Engineer: The target is a sigma 54 modulation/S30EA-like ribosomal protein from Actinocorallia. Its site is an arginine-rich surface spanning strands, loops and a helical stretch.

Target sequence: MGPVTVHPGNRITPAMAAHAEARVAELLDGLGEPVLDATVRLSVLPDRGLPRPARARVSVRLRGRRVRAHAQAASPHGAVELMRARLAERLLRLG

Starting 84-residue minibinder: SDEEIKALMYEGLEEIIEGLDDIQDELGDGDYDSQDAYFNPKGGLEDYKKYLKKMKKAAKKNPKKFKKVLKKIAKAEKKLAALQ

The predicted pose of the binder on its target:
Amino acid sequence: MGPVTVHPGNRITPAMAAHAEARVAELLDGLGEPVLDATVRLSVLPDRGLPRPARARVSVRLRGRRVRAHAQAASPHGAVELMRARLAERLLRLG
Amino acid sequence: SDEEIKALMYEGLEEIIEGLDDIQDELGDGDYDSQDAYFNPKGGLEDYKKYLKKMKKAAKKNPKKFKKVLKKIAKAEKKLAALQ
């Protein structure tokens, strides 16, 4: 378990928060450098008429730089997976 | 109830403002990429515009009760305009 803190917002279950923590931790464990901290925030906007009411964001602090990603999706699960995909892509680009 | 609706509006507004701050930070960090398949800042801005418009319309039905919400909507609208 890496240093990943998840802040679940409204309508985010503990199981979804644990899923997000695990998915981000898996990605960060594969880095070749220390992670100083990583913070994940999950939320769902309270308007059912929006096409992408779920949002996931991450901020990873490394030595000398910070990498961020976020995604919006129809569900919290989709937002986490899209956010993770963006984070992975940005980590491969070294920032 | 009006208090429940107000609380939902506050939570949505906090999320929108943080999302706008995220977009601003990504643009400032040089992370912006108009071809980014996973993140489309224009699409995200349009969704935020739609939600702000809906909240503003609802809040204006009773502006006294939603005075603080209307102030926060104006703050979000300013942030959104600065990104366009």
């Amino acid at each position: 378990m890496g240093p990943v803190t998840v802040h679940p917002g409204n309508r985010i279950t503990p199981a979804m928060a644990a899923h997000a923590e695990a998915r981000v931790a898996e990605l960060l464990d594969g880095l070749g450098e220390p992670v100083l901290d990583a913070t994940v925030r999950l939320s769902v906007l309270p308007d059912r008429g929006l096409p992408r009411p779920a949002r996931a964001r991450v901020s990873v602090r490394l030595r000398g730089r910070r990498v961020r990603a976020h995604a919006q999706a129809a569900s919290p699960h989709g937002a986490v997976e899209l956010m993770r995909a963006r984070l992975a892509e940005r980590l491969l680009r070294l920032g | 109830s009006d208090e429940e609706i107000k609380a939902l509006m506050y939570e949505g507004l906090e999320e929108i403002i943080e999302g706008l701050d995220d977009i601003q930070d990504e643009l400032g960090d040089g992370d912006y990429d108009s071809q980014d398949a996973y993140f489309n800042p224009k699409g995200g801005l349009e969704d935020y515009k739609k939600y702000l418009k809906k909240m503003k319309k609802a809040a204006k039905k009773n502006p006294k009760k939603f005075k603080k919400v209307l102030k926060k909507i104006a703050k979000a609208e300013k942030k959104l305009a600065a990104l366009q």

Analyst: Every structure and binding effect here is predicted, and none is measured. Mutated residues are always the binder's, and the partners they touch are the target's. Each variant is built on the best design so far and compared with it.

Engineer: In helix 2, Tyr48 hydrogen-bonds to Arg55 and rests on Gln72, while Tyr51 lies against the target's Leu45, Pro46, Asp47 and Leu50. Can a variant with Tyr48 to Gly and Tyr51 to Asn out-bind the starting design?

Analyst: No, it is predicted to fall far short, with no reliable bound arrangement. Removing both rings probably strips away much of the packing on this side.

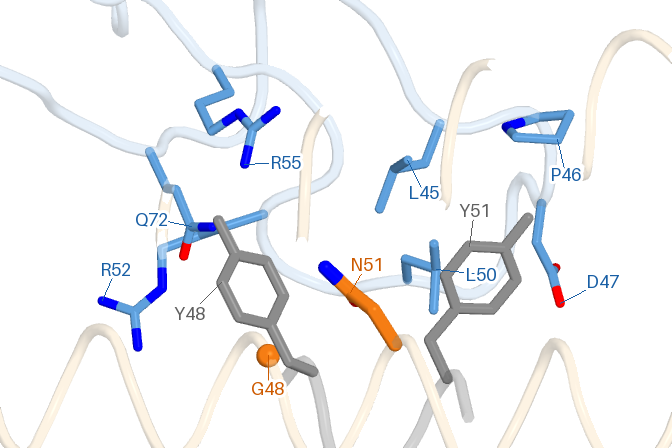
Tyr48 to Gly and Tyr51 to Asn near Leu45, Arg55 and Gln72, with old side chains gray, new ones orange and target residues blue. Each close-up shows one of several predicted models, with close polar atoms joined by dashes; a bond that most other predictions lack is treated as absent in the text.

Engineer: In helix 1, Glu18 forms salt bridges with Arg41 and Arg57, Asp22 with Arg55 and Arg57, and Glu26 with Arg90. What happens to binding with Glu18 to Gln, Asp22 to Thr and Glu26 to Thr?

Analyst: Predicted binding gets weaker, and the binder's placement becomes uncertain. Neutralizing a row of acids facing arginines is the likely cause.

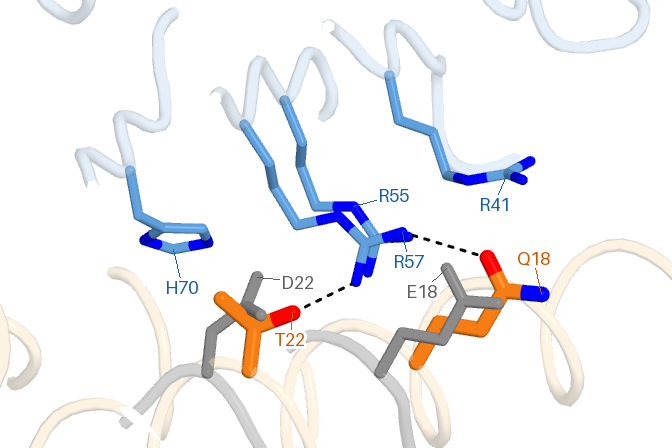
Glu18 to Gln and Asp22 to Thr near target Arg41, Arg55 and Arg57.

Engineer: Leu8 in helix 1 rests on Pro46, and Asp36 in helix 2 pairs with Arg90 but sits near the like-charged Glu89. Leu8 to Gln with Asp36 to Gln: gain, loss, or wash?

Analyst: A predicted wash, so neither is kept. Gln8 grazes Arg11 and Pro46, and Gln36 has no steady partner. New contacts, including binder Asp33 with Arg93, may compensate.

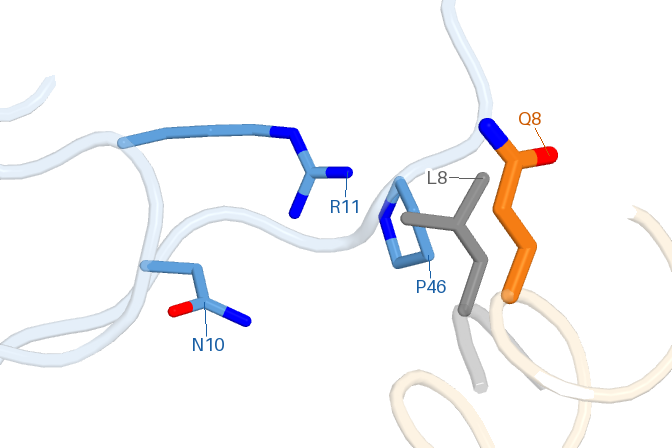
Leu8 to Gln near target Asn10, Arg11 and Pro46.

Engineer: Ile16 in helix 1 brushes Leu45, and Asp33 in the loop has no lasting contact. True or false: Ile16 to Phe with Asp33 to Ser changes binding very little.

Analyst: False; modelled binding deteriorates, and no dependable complex emerges. The sparse original contacts don't explain why.

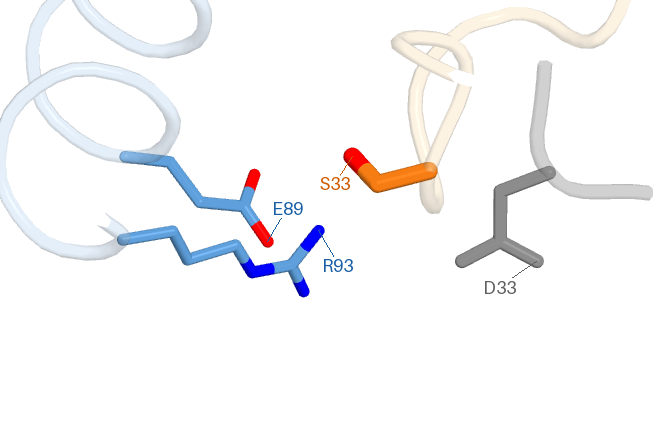
Asp33 to Ser, overlaid on the earlier design's pose, near target Glu89 and Arg93.

Engineer: In helix 1, Glu11 hydrogen-bonds to Asn10 and Ile23 just reaches His70. With Glu11 to Lys and Ile23 to Leu, does the binder hold on as well as before?

Analyst: No, it is expected to hold on less well, and its position is unresolved. Lysine may suit this positive surface poorly, though Leu23 could also contribute.

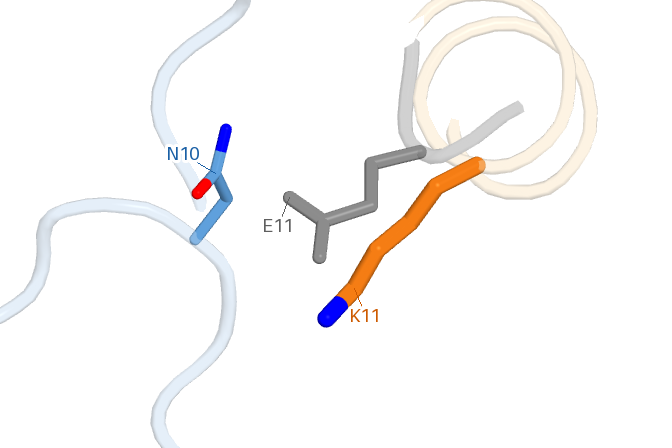
Glu11 to Lys near target Asn10.

Engineer: Neither Asp31 in the loop nor Asn40 in helix 2 steadily touches the target. Does binding rise after Asp31 to Trp and Asn40 to Gln?

Analyst: Yes, computed binding rises, and both mutations carry forward. Trp31 lies against Arg90, Arg93 and Leu94, while Gln40 only grazes Arg86. The indole plausibly helps by covering leucine and the arginines' hydrocarbon stems, although neither mutation is tested alone.

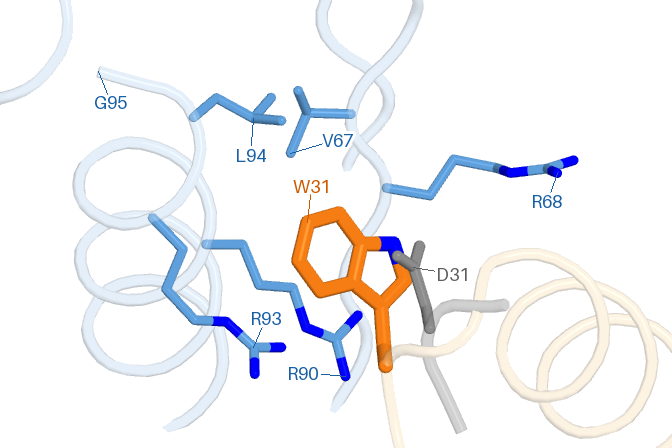
Asp31 to Trp near target Arg90, Arg93 and Leu94.

Engineer: Gly12 in helix 1 skims Leu45 and Pro46, and Phe39 in helix 2 leans on Arg86. Can Gly12 to Ile with Phe39 to Tyr out-bind the best design so far?

Analyst: No, it falls short in the prediction. Ile12 meets Pro46, but Tyr39 only brushes Leu82 and Arg86, and binder Glu15 comes off Leu45. The added bulk may disturb the fit.

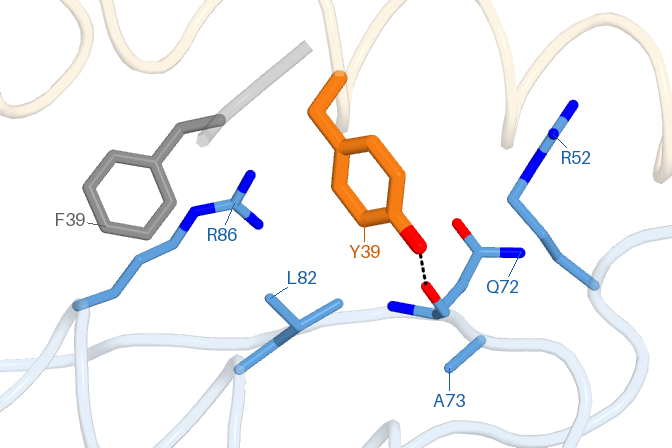
Phe39 to Tyr, with the old binder overlaid on the new pose, near target Leu82 and Arg86.

Engineer: Glu26 touches Ala69, hydrogen-bonds to His70 and pairs with Arg90, while Pro41 in helix 2 has no steady partner. What happens if we go with Glu26 to Asp and Pro41 to Glu?

Analyst: Predicted binding improves greatly, and both are kept. Asp26 still engages His70 and Arg90, and Glu41 lightly touches His70 and Arg86. The shorter acid may fit better, or replacing proline may steady the helix while adding useful negative charge.

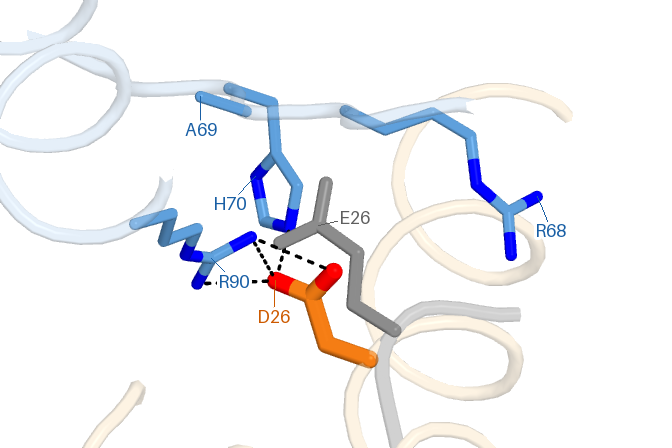
Glu26 to Asp near target Ala69, His70 and Arg90.

Engineer: Glu15 in helix 1 pairs with Arg41 and Arg55 and hydrogen-bonds to Ser43. Asp22 bridges Arg55 and Arg57, and Trp31 covers the Leu94 patch. Glu15 to Lys, Asp22 to Val and Trp31 to Met: gain, loss, or wash?

Analyst: A large predicted loss, without a trustworthy bound structure. Charge reversal, lost salt bridges and the missing ring could all contribute.

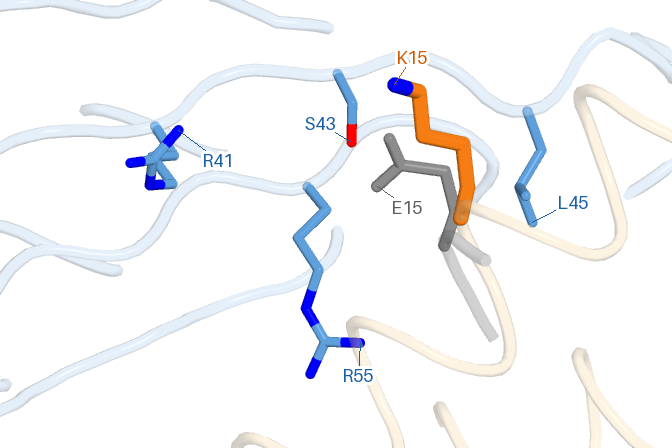
Glu15 to Lys near target Arg41, Ser43 and Arg55.

Engineer: Glu18 now pairs with Arg41, Arg55 and Arg57, while Glu41 skims His70 and Arg86. True or false: Glu18 to Gln with Glu41 to His changes binding very little.

Analyst: True, as modelled, and neither is adopted. Gln18 hydrogen-bonds to Arg55 and still lies against Arg57, while His41 rests on His70. These contacts may offset the lost charges.

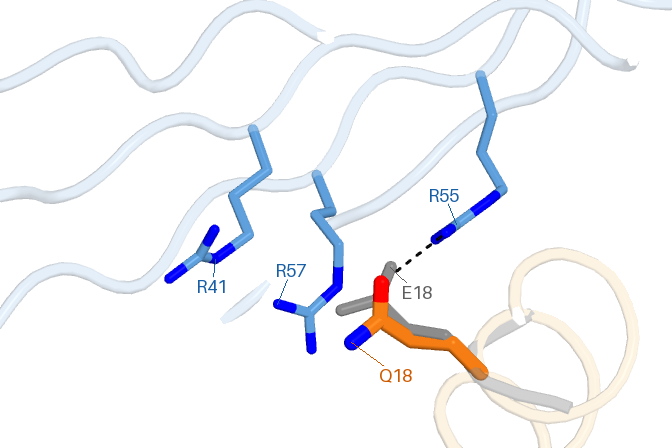
Glu18 to Gln near target Arg41, Arg55 and Arg57.

Engineer: Asp26 engages His70 and Arg90, and Lys54 in helix 2 pairs with the target's Asp47. Does a variant with Asp26 to Met and Lys54 to Ala still hold on as well?

Analyst: No, its predicted hold is far weaker, with no clear docking position. It probably suffers from losing salt bridges at widely separated parts of the site.

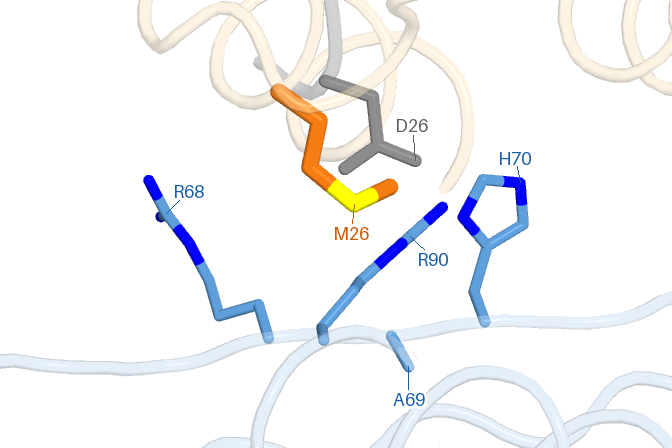
Asp26 to Met near target His70 and Arg90.

Engineer: In helix 2, Gly44 grazes Arg52 and Gln72, Glu46 has no steady partner, and Tyr48 touches Leu45 and hydrogen-bonds to Gln72. Determine whether binding rises after Gly44 to Ala, Glu46 to Lys and Tyr48 to Trp.

Analyst: Yes, it is predicted to rise, and all three carry forward. Ala44 and Trp48 sit against Gln72, Lys46 stays free, and binder Ile16 settles onto Leu45. Closer packing and alanine's preference for helices may both help.

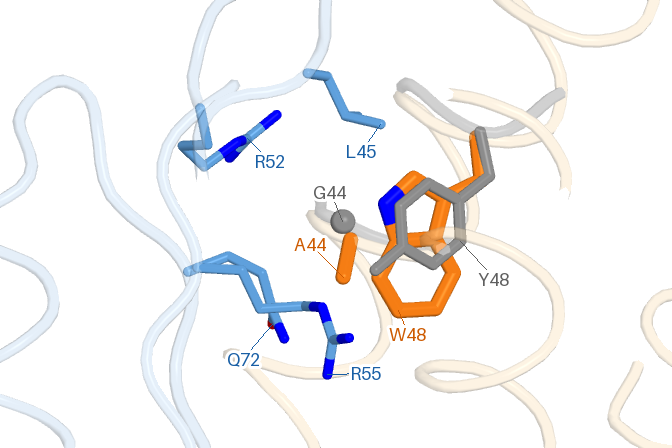
Tyr48 to Trp and Gly44 to Ala near target Leu45, Arg52 and Gln72.

Engineer: Glu11 now pairs with the target's Arg11, and Trp31 still covers Arg90, Arg93 and Leu94. Can Glu11 to Arg with Trp31 to Ser out-bind the best design so far?

Analyst: No, computed binding falls far short. The new arginine only brushes Asn10, and Ser31 makes no lasting contact. Losing both a salt bridge and the indole's packing likely explains it.

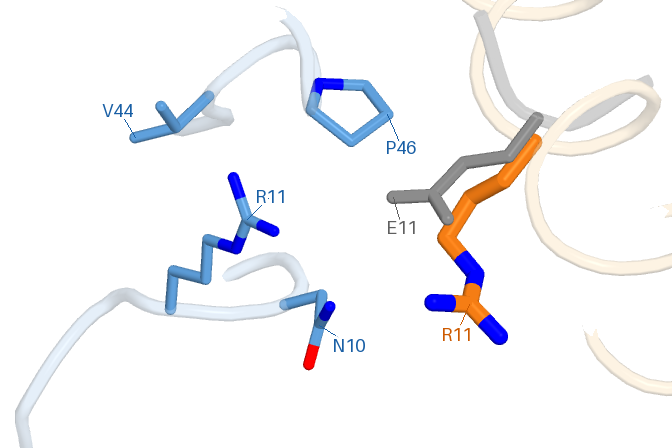
Glu11 to Arg near target Asn10 and Arg11.

Engineer: Gly19 in helix 1 just reaches Arg55, and Gly43 in helix 2 skims Arg52. What happens with Gly19 to Lys and Gly43 to Gln?

Analyst: Modelled binding gets much weaker. Lys19 hydrogen-bonds to His70 and Gln72, and Gln43 finds no partner, while binder Glu15 loses Arg41 and Ile16 loses Leu45. A long, positive side chain may unseat the helix despite making bonds of its own.

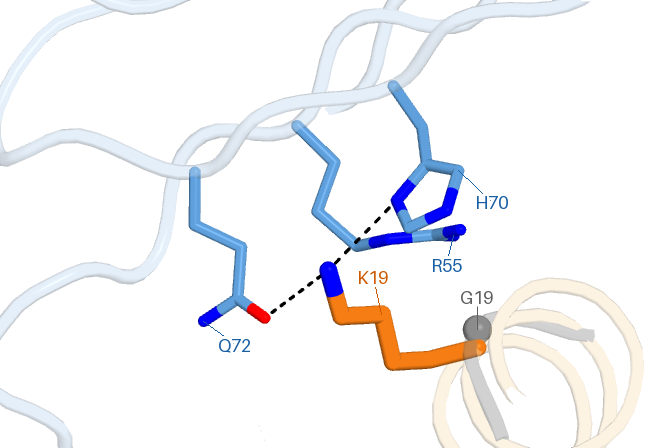
Gly19 to Lys near target Arg55, His70 and Gln72.

Engineer: Glu18 bridges Arg41, Arg55 and Arg57, and Ala44 rests on Gln72. Quick check on Glu18 to Trp with Ala44 to Ser: gain, loss, or wash?

Analyst: A large computed loss. Trp18 lies against Arg41 and Arg57 without salt bridges, and Ser44 scarcely reaches Gln72. Since glutamine was tolerated at 18, bulk or lost polar bonding may matter more than charge alone, and Ser44 may share the blame.

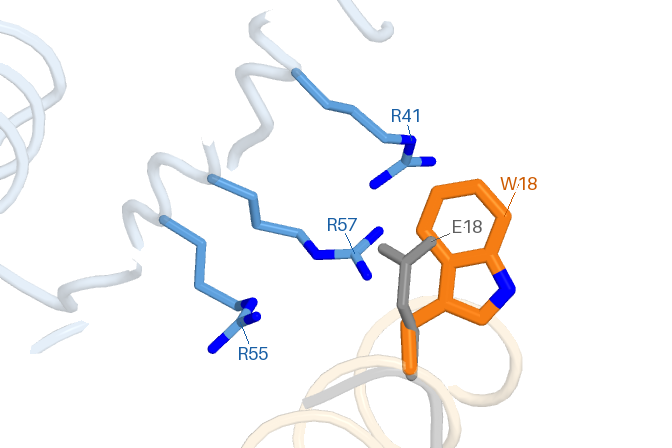
Glu18 to Trp near target Arg41, Arg55 and Arg57.

Engineer: Glu11 pairs with Arg11, Asp22 with Arg55 and Arg57, and Glu41 now with Arg86. After Glu11 to Arg, Asp22 to Thr and Glu41 to Ile, does the binder hold on as well?

Analyst: No, it is expected to hold on far less well. The new arginine grazes Asn10, Thr22 keeps only His70, and Ile41 has no steady partner. The lost charge pairing is the probable cause.

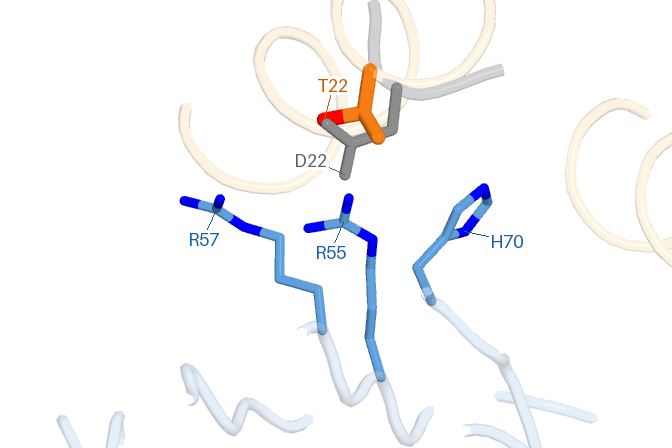
Asp22 to Thr near target Arg55, Arg57 and His70.

Engineer: Glu11 has its salt bridge to Arg11, and Lys50 in helix 2 lies along Leu50. Does binding rise after Glu11 to Ala and Lys50 to Glu?

Analyst: No, predicted binding falls. Neither new residue keeps a steady contact, suggesting that at least one of these outlying interactions matters.

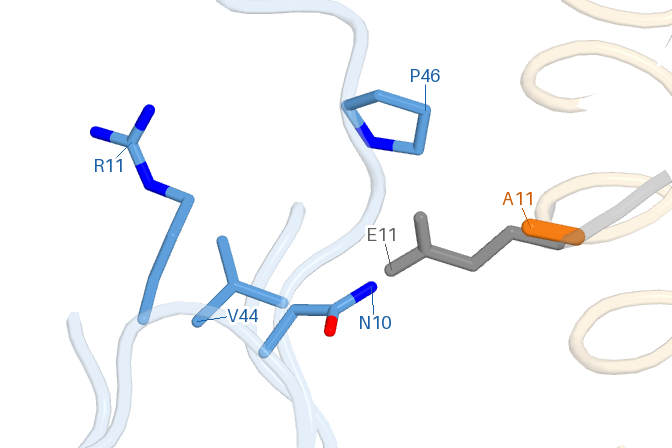
Glu11 to Ala near target Asn10 and Arg11.

Engineer: Trp31 covers the Leu94 patch, and the binder's Asp47 in helix 2 touches Pro51 and pairs with Arg52. Can Trp31 to Asp with Asp47 to Arg out-bind the best design so far?

Analyst: No, it is predicted to fall far short. Asp31 makes only a backbone hydrogen bond to Arg90. Arg47 hydrogen-bonds to Gln72 but presses against the like-charged Arg52. Lost packing and repulsion probably combine.

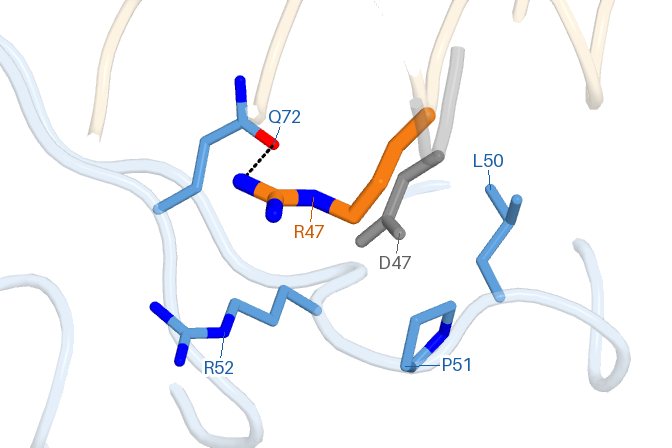
Asp47 to Arg near target Pro51, Arg52 and Gln72.

Engineer: Which design is best overall?

Analyst: The one carrying Glu26 to Asp, Asp31 to Trp, Asn40 to Gln, Pro41 to Glu, Gly44 to Ala, Glu46 to Lys and Tyr48 to Trp. It is predicted to bind far better than the start, with a confidently modelled interface.

Final sequence: SDEEIKALMYEGLEEIIEGLDDIQDDLGDGWYDSQDAYFQEKGALKDWKKYLKKMKKAAKKNPKKFKKVLKKIAKAEKKLAALQ

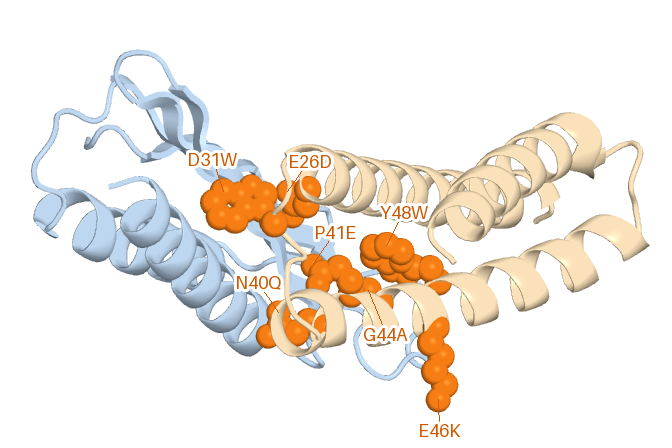
The whole final complex, with the target pale blue, the binder pale orange and side chains that differ from the start as orange spheres.

Engineer: What does this target want from a binder?

Analyst: The predictions favor acids facing its arginines: binder Glu11, Glu15, Glu18, Asp22, Asp26 and Asp29 along helix 1, with Glu41 and Asp47 on helix 2. Neutral polar residues appear tolerable at 18 and 41 together, and binder Lys54 supplies a positive partner for the target's Asp47.

For packing, they favor Trp31 over the target's Arg90, Arg93 and Leu94, small Ala44 and aromatic Trp48 against its Gln72, and Ile16, Lys50 and Tyr51 along its loop from Leu45 to Leu50.

They disfavor positive side chains at binder positions 11, 15, 19 and 47, a bulky ring at 18, and removing the acids at 22 and 26 or the aromatics at 31, 48 and 51. Because the mutations come in groups, each single-position preference remains an inference.